A minibinder against an SCP domain from Rhodobacterales

The target was an SCP domain-containing protein from Rhodobacterales, and the sequence used may represent only one domain of it.

Target sequence: MAAVGQDVADRGQAALAWINAFRAKEGRAPLDVSRDLTRAAAAHATDMARKGYFSHSGSDGSSIADRARRAGYRFCFIAENIAKGQRGLEGVLTGWAGSPGHRKNMLAPEAESVALVEAPGRIWVMMLGRDGC

Starting minibinder, 79 residues: QPDLLLLFPNIMFRINPDGTYEFEGSMTIHKAGLTEKEFKKAVKEAEKEMKKAEKDAKKDAKKKGLPIRITRYKDIIKQ

The predicted pose of the binder on its target:
Amino acid sequence: MAAVGQDVADRGQAALAWINAFRAKEGRAPLDVSRDLTRAAAAHATDMARKGYFSHSGSDGSSIADRARRAGYRFCFIAENIAKGQRGLEGVLTGWAGSPGHRKNMLAPEAESVALVEAPGRIWVMMLGRDGC
Amino acid sequence: QPDLLLLFPNIMFRINPDGTYEFEGSMTIHKAGLTEKEFKKAVKEAEKEMKKAEKDAKKDAKKKGLPIRITRYKDIIKQ
Repeated sequence: MAAVGQDVADRGQAALAWINAFRAKEGRAPLDVSRDLTRAAAAHATDMARKGYFSHSGSDGSSIADRARRAGYRFCFIAENIAKGQRGLEGVLTGWAGSPGHRKNMLAPEAESVALVEAPGRIWVMMLGRDGC
Repeated sequence: QPDLLLLFPNIMFRINPDGTYEFEGSMTIHKAGLTEKEFKKAVKEAEKEMKKAEKDAKKDAKKKGLPIRITRYKDIIKQ
């Protein structure tokens, strides 16, 4: 368990080989796991799990940009995929890769960083980004 | 395979070198085992979520004094 929350599992490192193999097939640079994006993703996943909603907008009205900045990630590029119901890591990754819009985020040429977390209720949050702005 | 999957909109934000914001949203719903009525309801809910995400992006750009480009894309996967 990562130190990002008591009821959220950090899946980023476990997913990294899969994600980077997927990106390499499309000629994209590999990603690294970001601690800042992991905190942002974990906070949102926790909020959704505890308050029983499913949206890119937080219960406090926050956008994905607001949440990334709160976690200290000064992005040049930021994107988020969310999913609910998939039972395991490979299931959620293949599901997103088969969804044109989610796939586009996973293959973003701008991205350098990724985070992936799982919260109770099979809630999955992936963030991708590039910082330094 | 009997798991019901809901694939929600994804959102991309980018700050371009010229300071402009880009927002791109797309929506995919994977239907499994739903009636036509349930599927139509799921589509309506996803469309509402897309509108909310777009409104939020416009507000954020306005607060920051940044121009924003909006691209809407809807891709519905049926089984």

The site centred on a target strand running from Cys76 to Lys84, with which the binder's first strand paired through backbone hydrogen bonds. Around it lay the target's Phe54 to Ser57 loop, a helix bearing Ile64 and Arg69, and a helical stretch from Pro100 to Asn105. Every structure and every shift in binding described here came from computation, and none was checked by experiment.

The first variant carried F13I in the binder's first strand, where Phe13 had rested against target Ile64 and Ile78 and made a backbone hydrogen bond with the latter. The modelled interface improved greatly, and this variant became the running best. Ile13 kept those contacts and added target Phe75, while binder Phe8 gained contact with target Ser55. A compact, beta-branched side chain probably suited both the strand and this hydrophobic patch better than a ring.

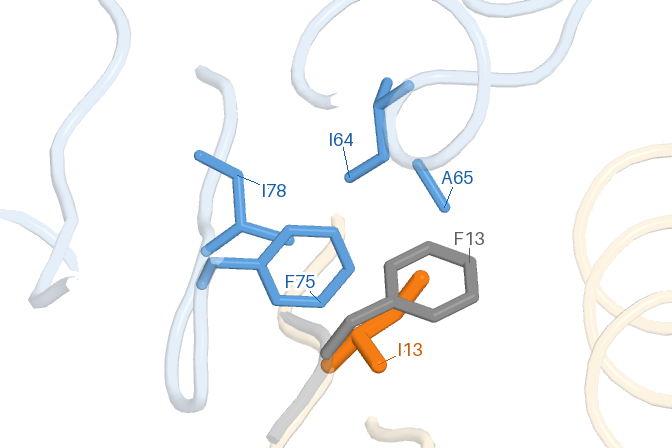
F13I is shown with the old side chain in gray, the new one in orange, and target Ile64, Ala65, Phe75 and Ile78 in blue. The close-ups each come from a single predicted structure, whose polar contacts are dashed; the discussion ignores those that don't recur across predictions.

M12E, I13R, E49M and D75N were tried together. Binder Met12 had touched target Phe77 and Ala79, Ile13 had occupied the hydrophobic patch, Glu49 had hydrogen-bonded to target Ser55, and Asp75 had grazed target Pro100. The variant ranked far worse than the running best, and no reliable bound arrangement emerged. Two new charges against nonpolar surface were a plausible cause, although no mutation was isolated.

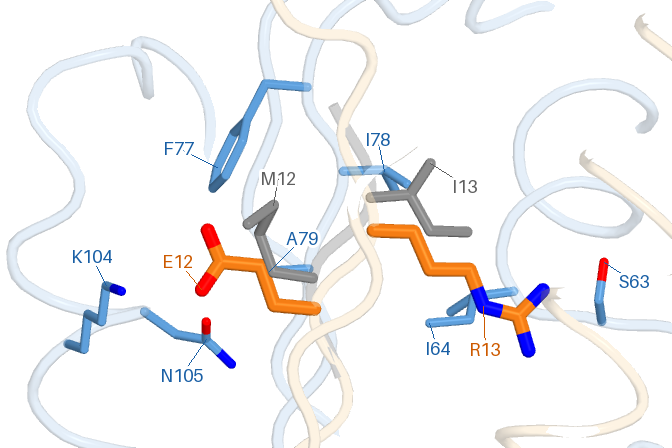
I13R and M12E are shown near target Ile64, Phe77, Ile78 and Ala79.

The next variant combined L5M, E24K, D56E and D60T. Binder Leu5 had lain against target Ala83, Gln86 and Gly95, and binder Asp56 had hydrogen-bonded to target Ser57. The binder's Glu24 and Asp60 had formed salt bridges with target Lys104 and Arg69, respectively. The combination was predicted to be severely damaging, and the binder could not be placed with confidence. Removing the acidic partners of both basic residues may have contributed.

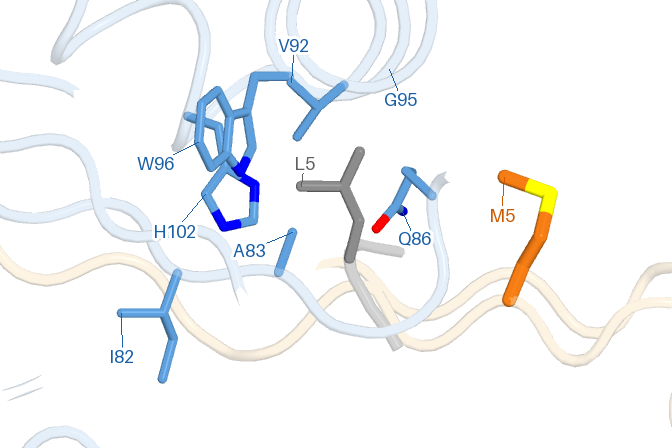
L5M is shown near target Ala83, Gln86 and Gly95, with the variant superimposed on the earlier design's pose.

I11H altered a first-strand residue that had nestled against target His56 and Ile64, with backbone hydrogen bonds to target Glu80 and Asn105. The mutation was expected to reduce affinity. Histidine kept the same neighbours and the Glu80 pairing but lost the bond to Asn105, suggesting that a polar ring fitted this space less well.

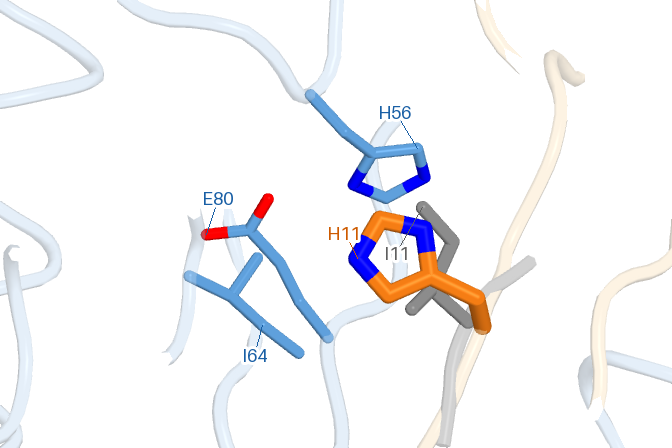
I11H is shown with target His56, Ile64 and Glu80.

E49K reversed a charge in the binder's helix, where Glu49 had leaned on target Ser55 and hydrogen-bonded to it. The modelled interface deteriorated. Lys49 only brushed target Phe54, while binder Phe8 lost its backbone bond to target His102 and binder Lys52 lost contact with target Ser57. The target loop seemed to favor a hydrogen-bond acceptor, which the lysine side chain could not supply.

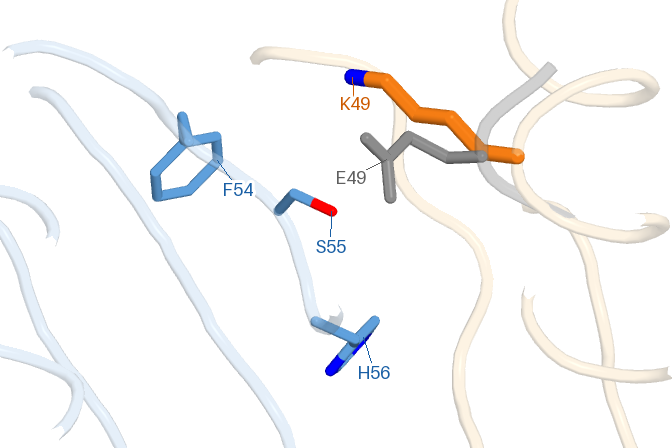
E49K is shown beside target Phe54, Ser55 and His56.

F8V shrank a binder loop residue that had contacted target Phe54, Ser55, His56 and Ile82, with a backbone bond to His102. The change was predicted to be tolerated, leaving the running best in place. Valine retained only Phe54 and Ile82, and binder Ile15 gained contact with target Phe75. The aromatic ring was apparently dispensable.

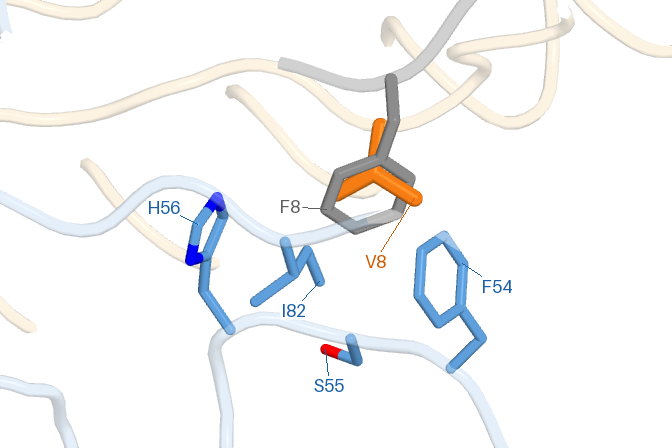
F8V is shown with target Phe54, Ser55, His56 and Ile82.

Another variant joined D3L, L4Y, R14Y and E24Y. Binder Asp3 had hydrogen-bonded to target Gln86, Leu4 had skimmed target Lys84, and Arg14 and Glu24 had formed salt bridges with target Glu110 and Lys104. It was predicted to bind worse. Leu3 found no steady partner and Tyr4 scarcely reached target Phe54, whereas Tyr14 lay against target Phe77 and Glu110, and Tyr24 against target Lys104. The added packing probably failed to repay the lost polar interactions.

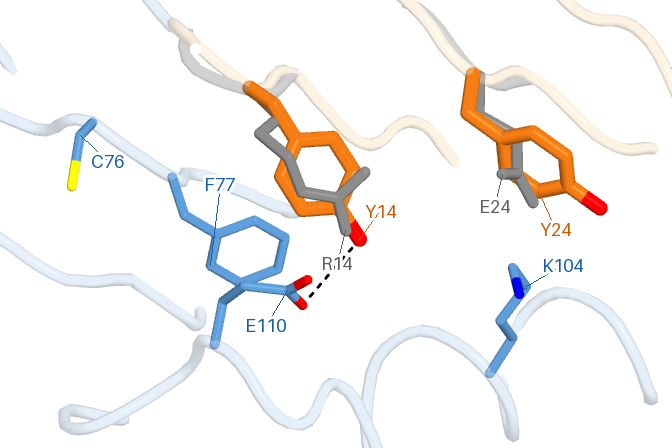
R14Y and E24Y are shown with target Phe77, Lys104 and Glu110.

Y73F removed a hydroxyl from the binder's third strand, where Tyr73 had made marginal contact with target Lys104. The variant ranked about level with the running best and was not adopted. Phe73 had no steady target contact, consistent with a peripheral position.

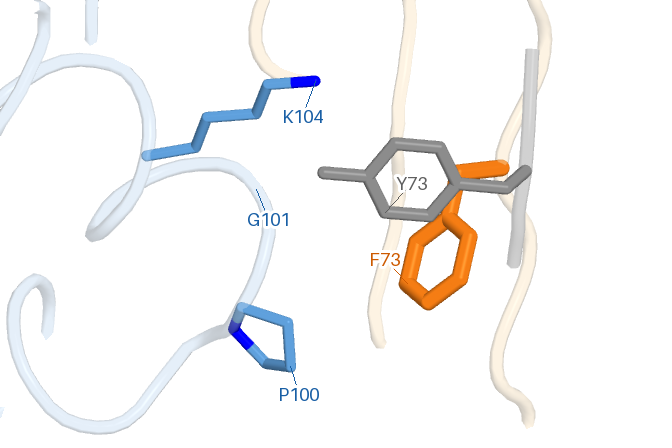
Y73F is shown near target Pro100, Gly101 and Lys104.

D3G, L6S, I11M and E49H came as a set. Binder Asp3 and Glu49 had hydrogen-bonded to target Gln86 and Ser55, Leu6 had grazed target Ser99, and Ile11 had sat against target His56 and Ile64. Predicted binding was far worse, with no dependable model of the complex. Positions 11 and 49 had each been sensitive alone and were plausible contributors, but the blame could not be apportioned.

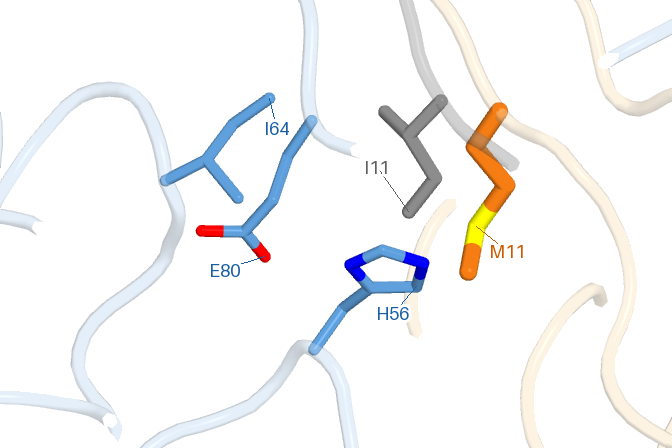
I11M is shown with target His56, Ile64 and Glu80, with the variant overlaid on the earlier design's pose.

I11L moved the branch point of the binder side chain that contacted target His56 and Ile64. This variant ranked worse. Leucine preserved both contacts and the pairing with target Glu80 but, like histidine, lost the backbone bond to target Asn105. The position thus appeared to need the shape of isoleucine as well as its hydrophobicity.

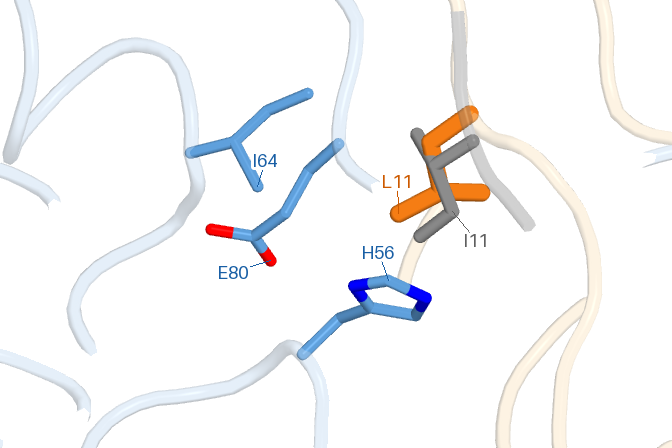
I11L is shown with target His56, Ile64 and Glu80.

E49L put a nonpolar side chain in place of the binder glutamate bonded to target Ser55. It was predicted to be damaging. Leu49 made only glancing contact with target Phe54 and Ser55. Since a neutral residue had now fared worse as well as a positive one, the missing hydrogen bond was a likelier explanation than charge reversal alone.

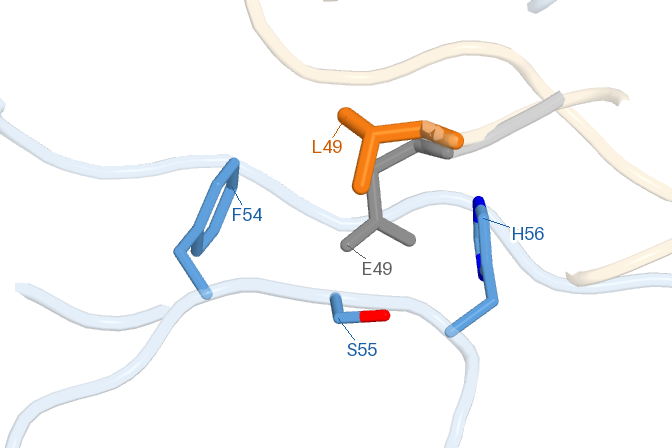
E49L is shown beside target Phe54, Ser55 and His56.

N10A trimmed a residue in the binder's first strand that had pressed against target Gly101 and His102 and hydrogen-bonded to the Gly101 backbone. The mutation was expected to enhance affinity greatly, and it joined F13I in the running best. Alanine kept both packing contacts without the hydrogen bond, and binder Thr28 lost contact with target Ser99. These contacts did not explain the gain, though a methyl group may have fitted more easily against the helix, at a lower cost in shedding water.

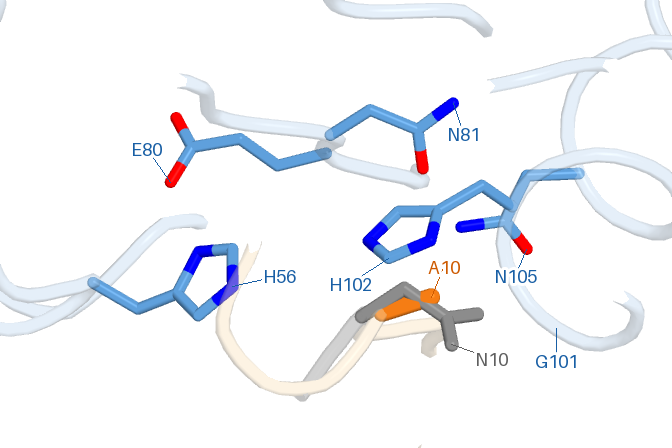
N10A is shown among target Glu80, Asn81, Gly101, His102 and Asn105.

I77T changed a third-strand binder residue at the fringe of target Pro100. Predicted binding was essentially unchanged, and isoleucine was retained. Thr77 made no lasting target contact, so the original touch probably contributed little.

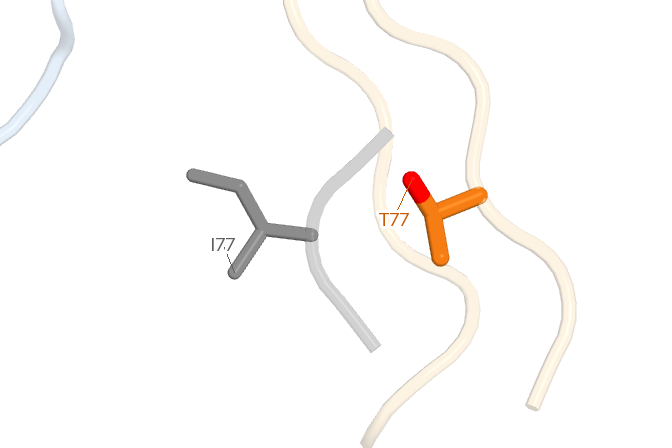
I77T is shown with the old binder superimposed on the new pose and no target residue near enough to draw.

Q1N, F8P, K64L and D75I were introduced together. Binder Gln1 had lacked a steady partner, and Phe8 had contacted target Phe54, Ser55 and Ile82. Binder Lys64 had stood near the like charge of target Arg69, and Asp75 had grazed target Pro100. The set was predicted to be advantageous, and all four mutations entered the running best. Asn1 remained free, while Pro8 kept target Phe54 and Ile82 and the backbone bond to His102. Leu64 only brushed target Arg69, and Ile75 settled against target Pro100. A stiffer loop, less repulsion and new nonpolar contact could each have helped, but none was tested alone.

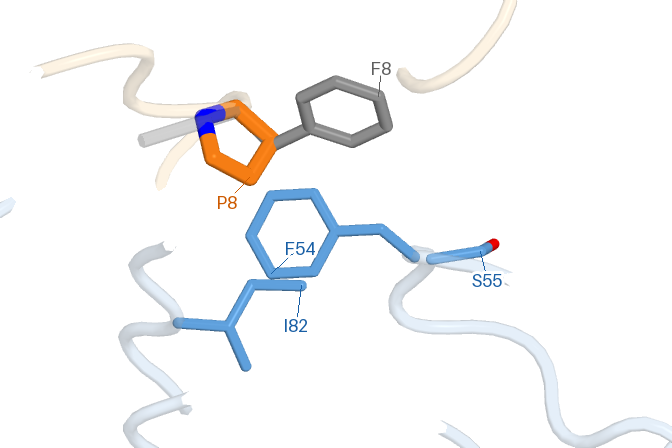
F8P is shown with target Phe54, Ser55 and Ile82.

I15P altered the binder's first strand where Ile15 had shared a backbone hydrogen bond with target Cys76. The modelled interface deteriorated sharply. Pro15 touched target Phe77, but that bond vanished, as did the contacts of binder Ile13, Asp60 and Ile75 with target Ile64, Arg69 and Pro100, respectively. Lacking an amide hydrogen, proline probably disrupted the strand pairing and shifted the binder.

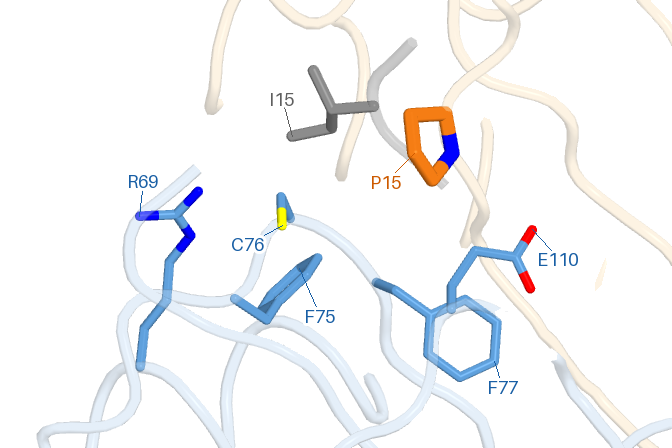
I15P is shown near target Phe75, Cys76 and Phe77.

A further variant carried P9S, H30L, E49T and L64E. Binder Pro9 had made a backbone bond to target His56, and Glu49 had bonded to target Ser55 and the His56 backbone. Binder His30 and Leu64 had lightly touched target Gly98 and Arg69. The variant ranked worse, even though Ser9 added a hydrogen bond to target His56 and Glu64 formed a salt bridge with target Arg69. Leu30 had no steady contact, Thr49 hardly reached the target loop, and binder Pro8 lost target Ile82 and His102. The result fitted the earlier losses at position 49 without proving that cause.

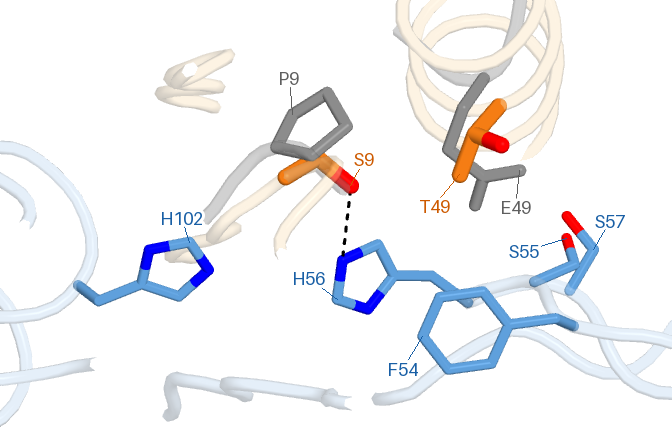
E49T and P9S are shown with target Phe54, Ser55, His56 and His102.

A10D, I11M, D56A and I77T were also combined. Binder Ala10 had rested on target Gly101 and His102, Ile11 on target His56 and Ile64, and Ile77 on target Pro100, while Asp56 had hydrogen-bonded to target Ser57. This design was predicted to bind far worse. Asp10 kept its neighbours, but Met11 lost target Ile64, Ala56 lost the hydrogen bond, and Thr77 had no steady contact. A carboxylate where alanine had been favored may have compounded these losses.

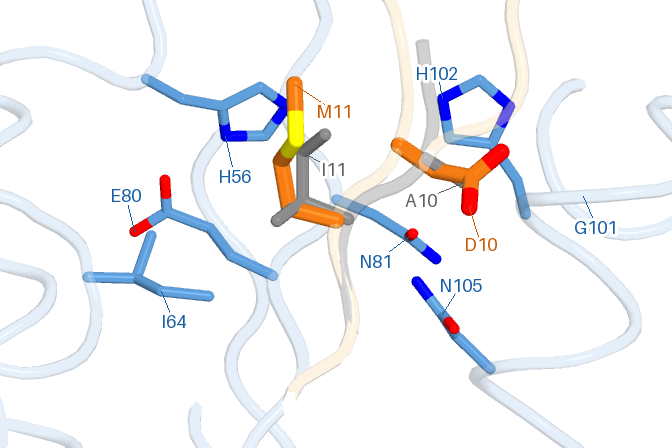
I11M and A10D are shown with target His56, Ile64, Gly101 and His102.

The best design overall carried Q1N, F8P, N10A, F13I, K64L and D75I. It ranked far better than the start, and its interface was modelled with confidence.

Its sequence was: NPDLLLLPPAIMIRINPDGTYEFEGSMTIHKAGLTEKEFKKAVKEAEKEMKKAEKDAKKDAKKLGLPIRITRYKIIIKQ

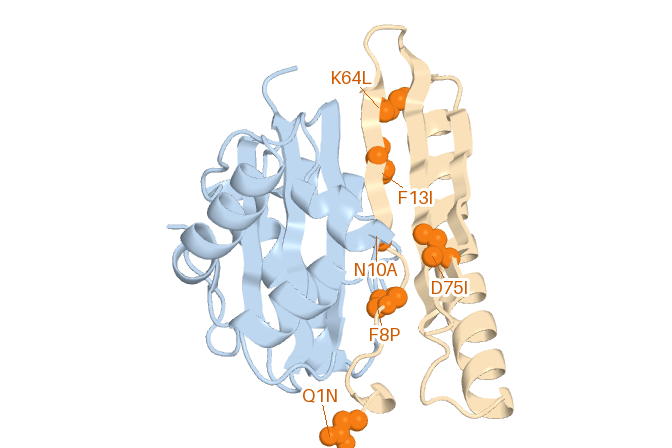
The whole final complex is shown with the target in pale blue, the binder in pale orange, and side chains that differ from the start as orange spheres.

The predictions favored a binder whose residues 11, 13 and 15 paired backbone to backbone with target Glu80, Ile78 and Cys76. Along that binder strand they preferred a small alanine at 10, against target Gly101 and His102, and beta-branched isoleucines at 11 and 13, around target Ile64. In the binder's helix they favored glutamate at 49, hydrogen-bonded to the target's Ser55 loop. Charged partners for target Arg69, Lys104 and Glu110 and nonpolar contact with target Pro100 also seemed useful, though the evidence came from combined mutations, while binder positions 8, 73 and 77 allowed some latitude. The changes to avoid, by these predictions, were proline at 15, a larger polar residue at 10, replacement of Ile11 or Glu49, and phenylalanine or, less certainly, a charge at 13.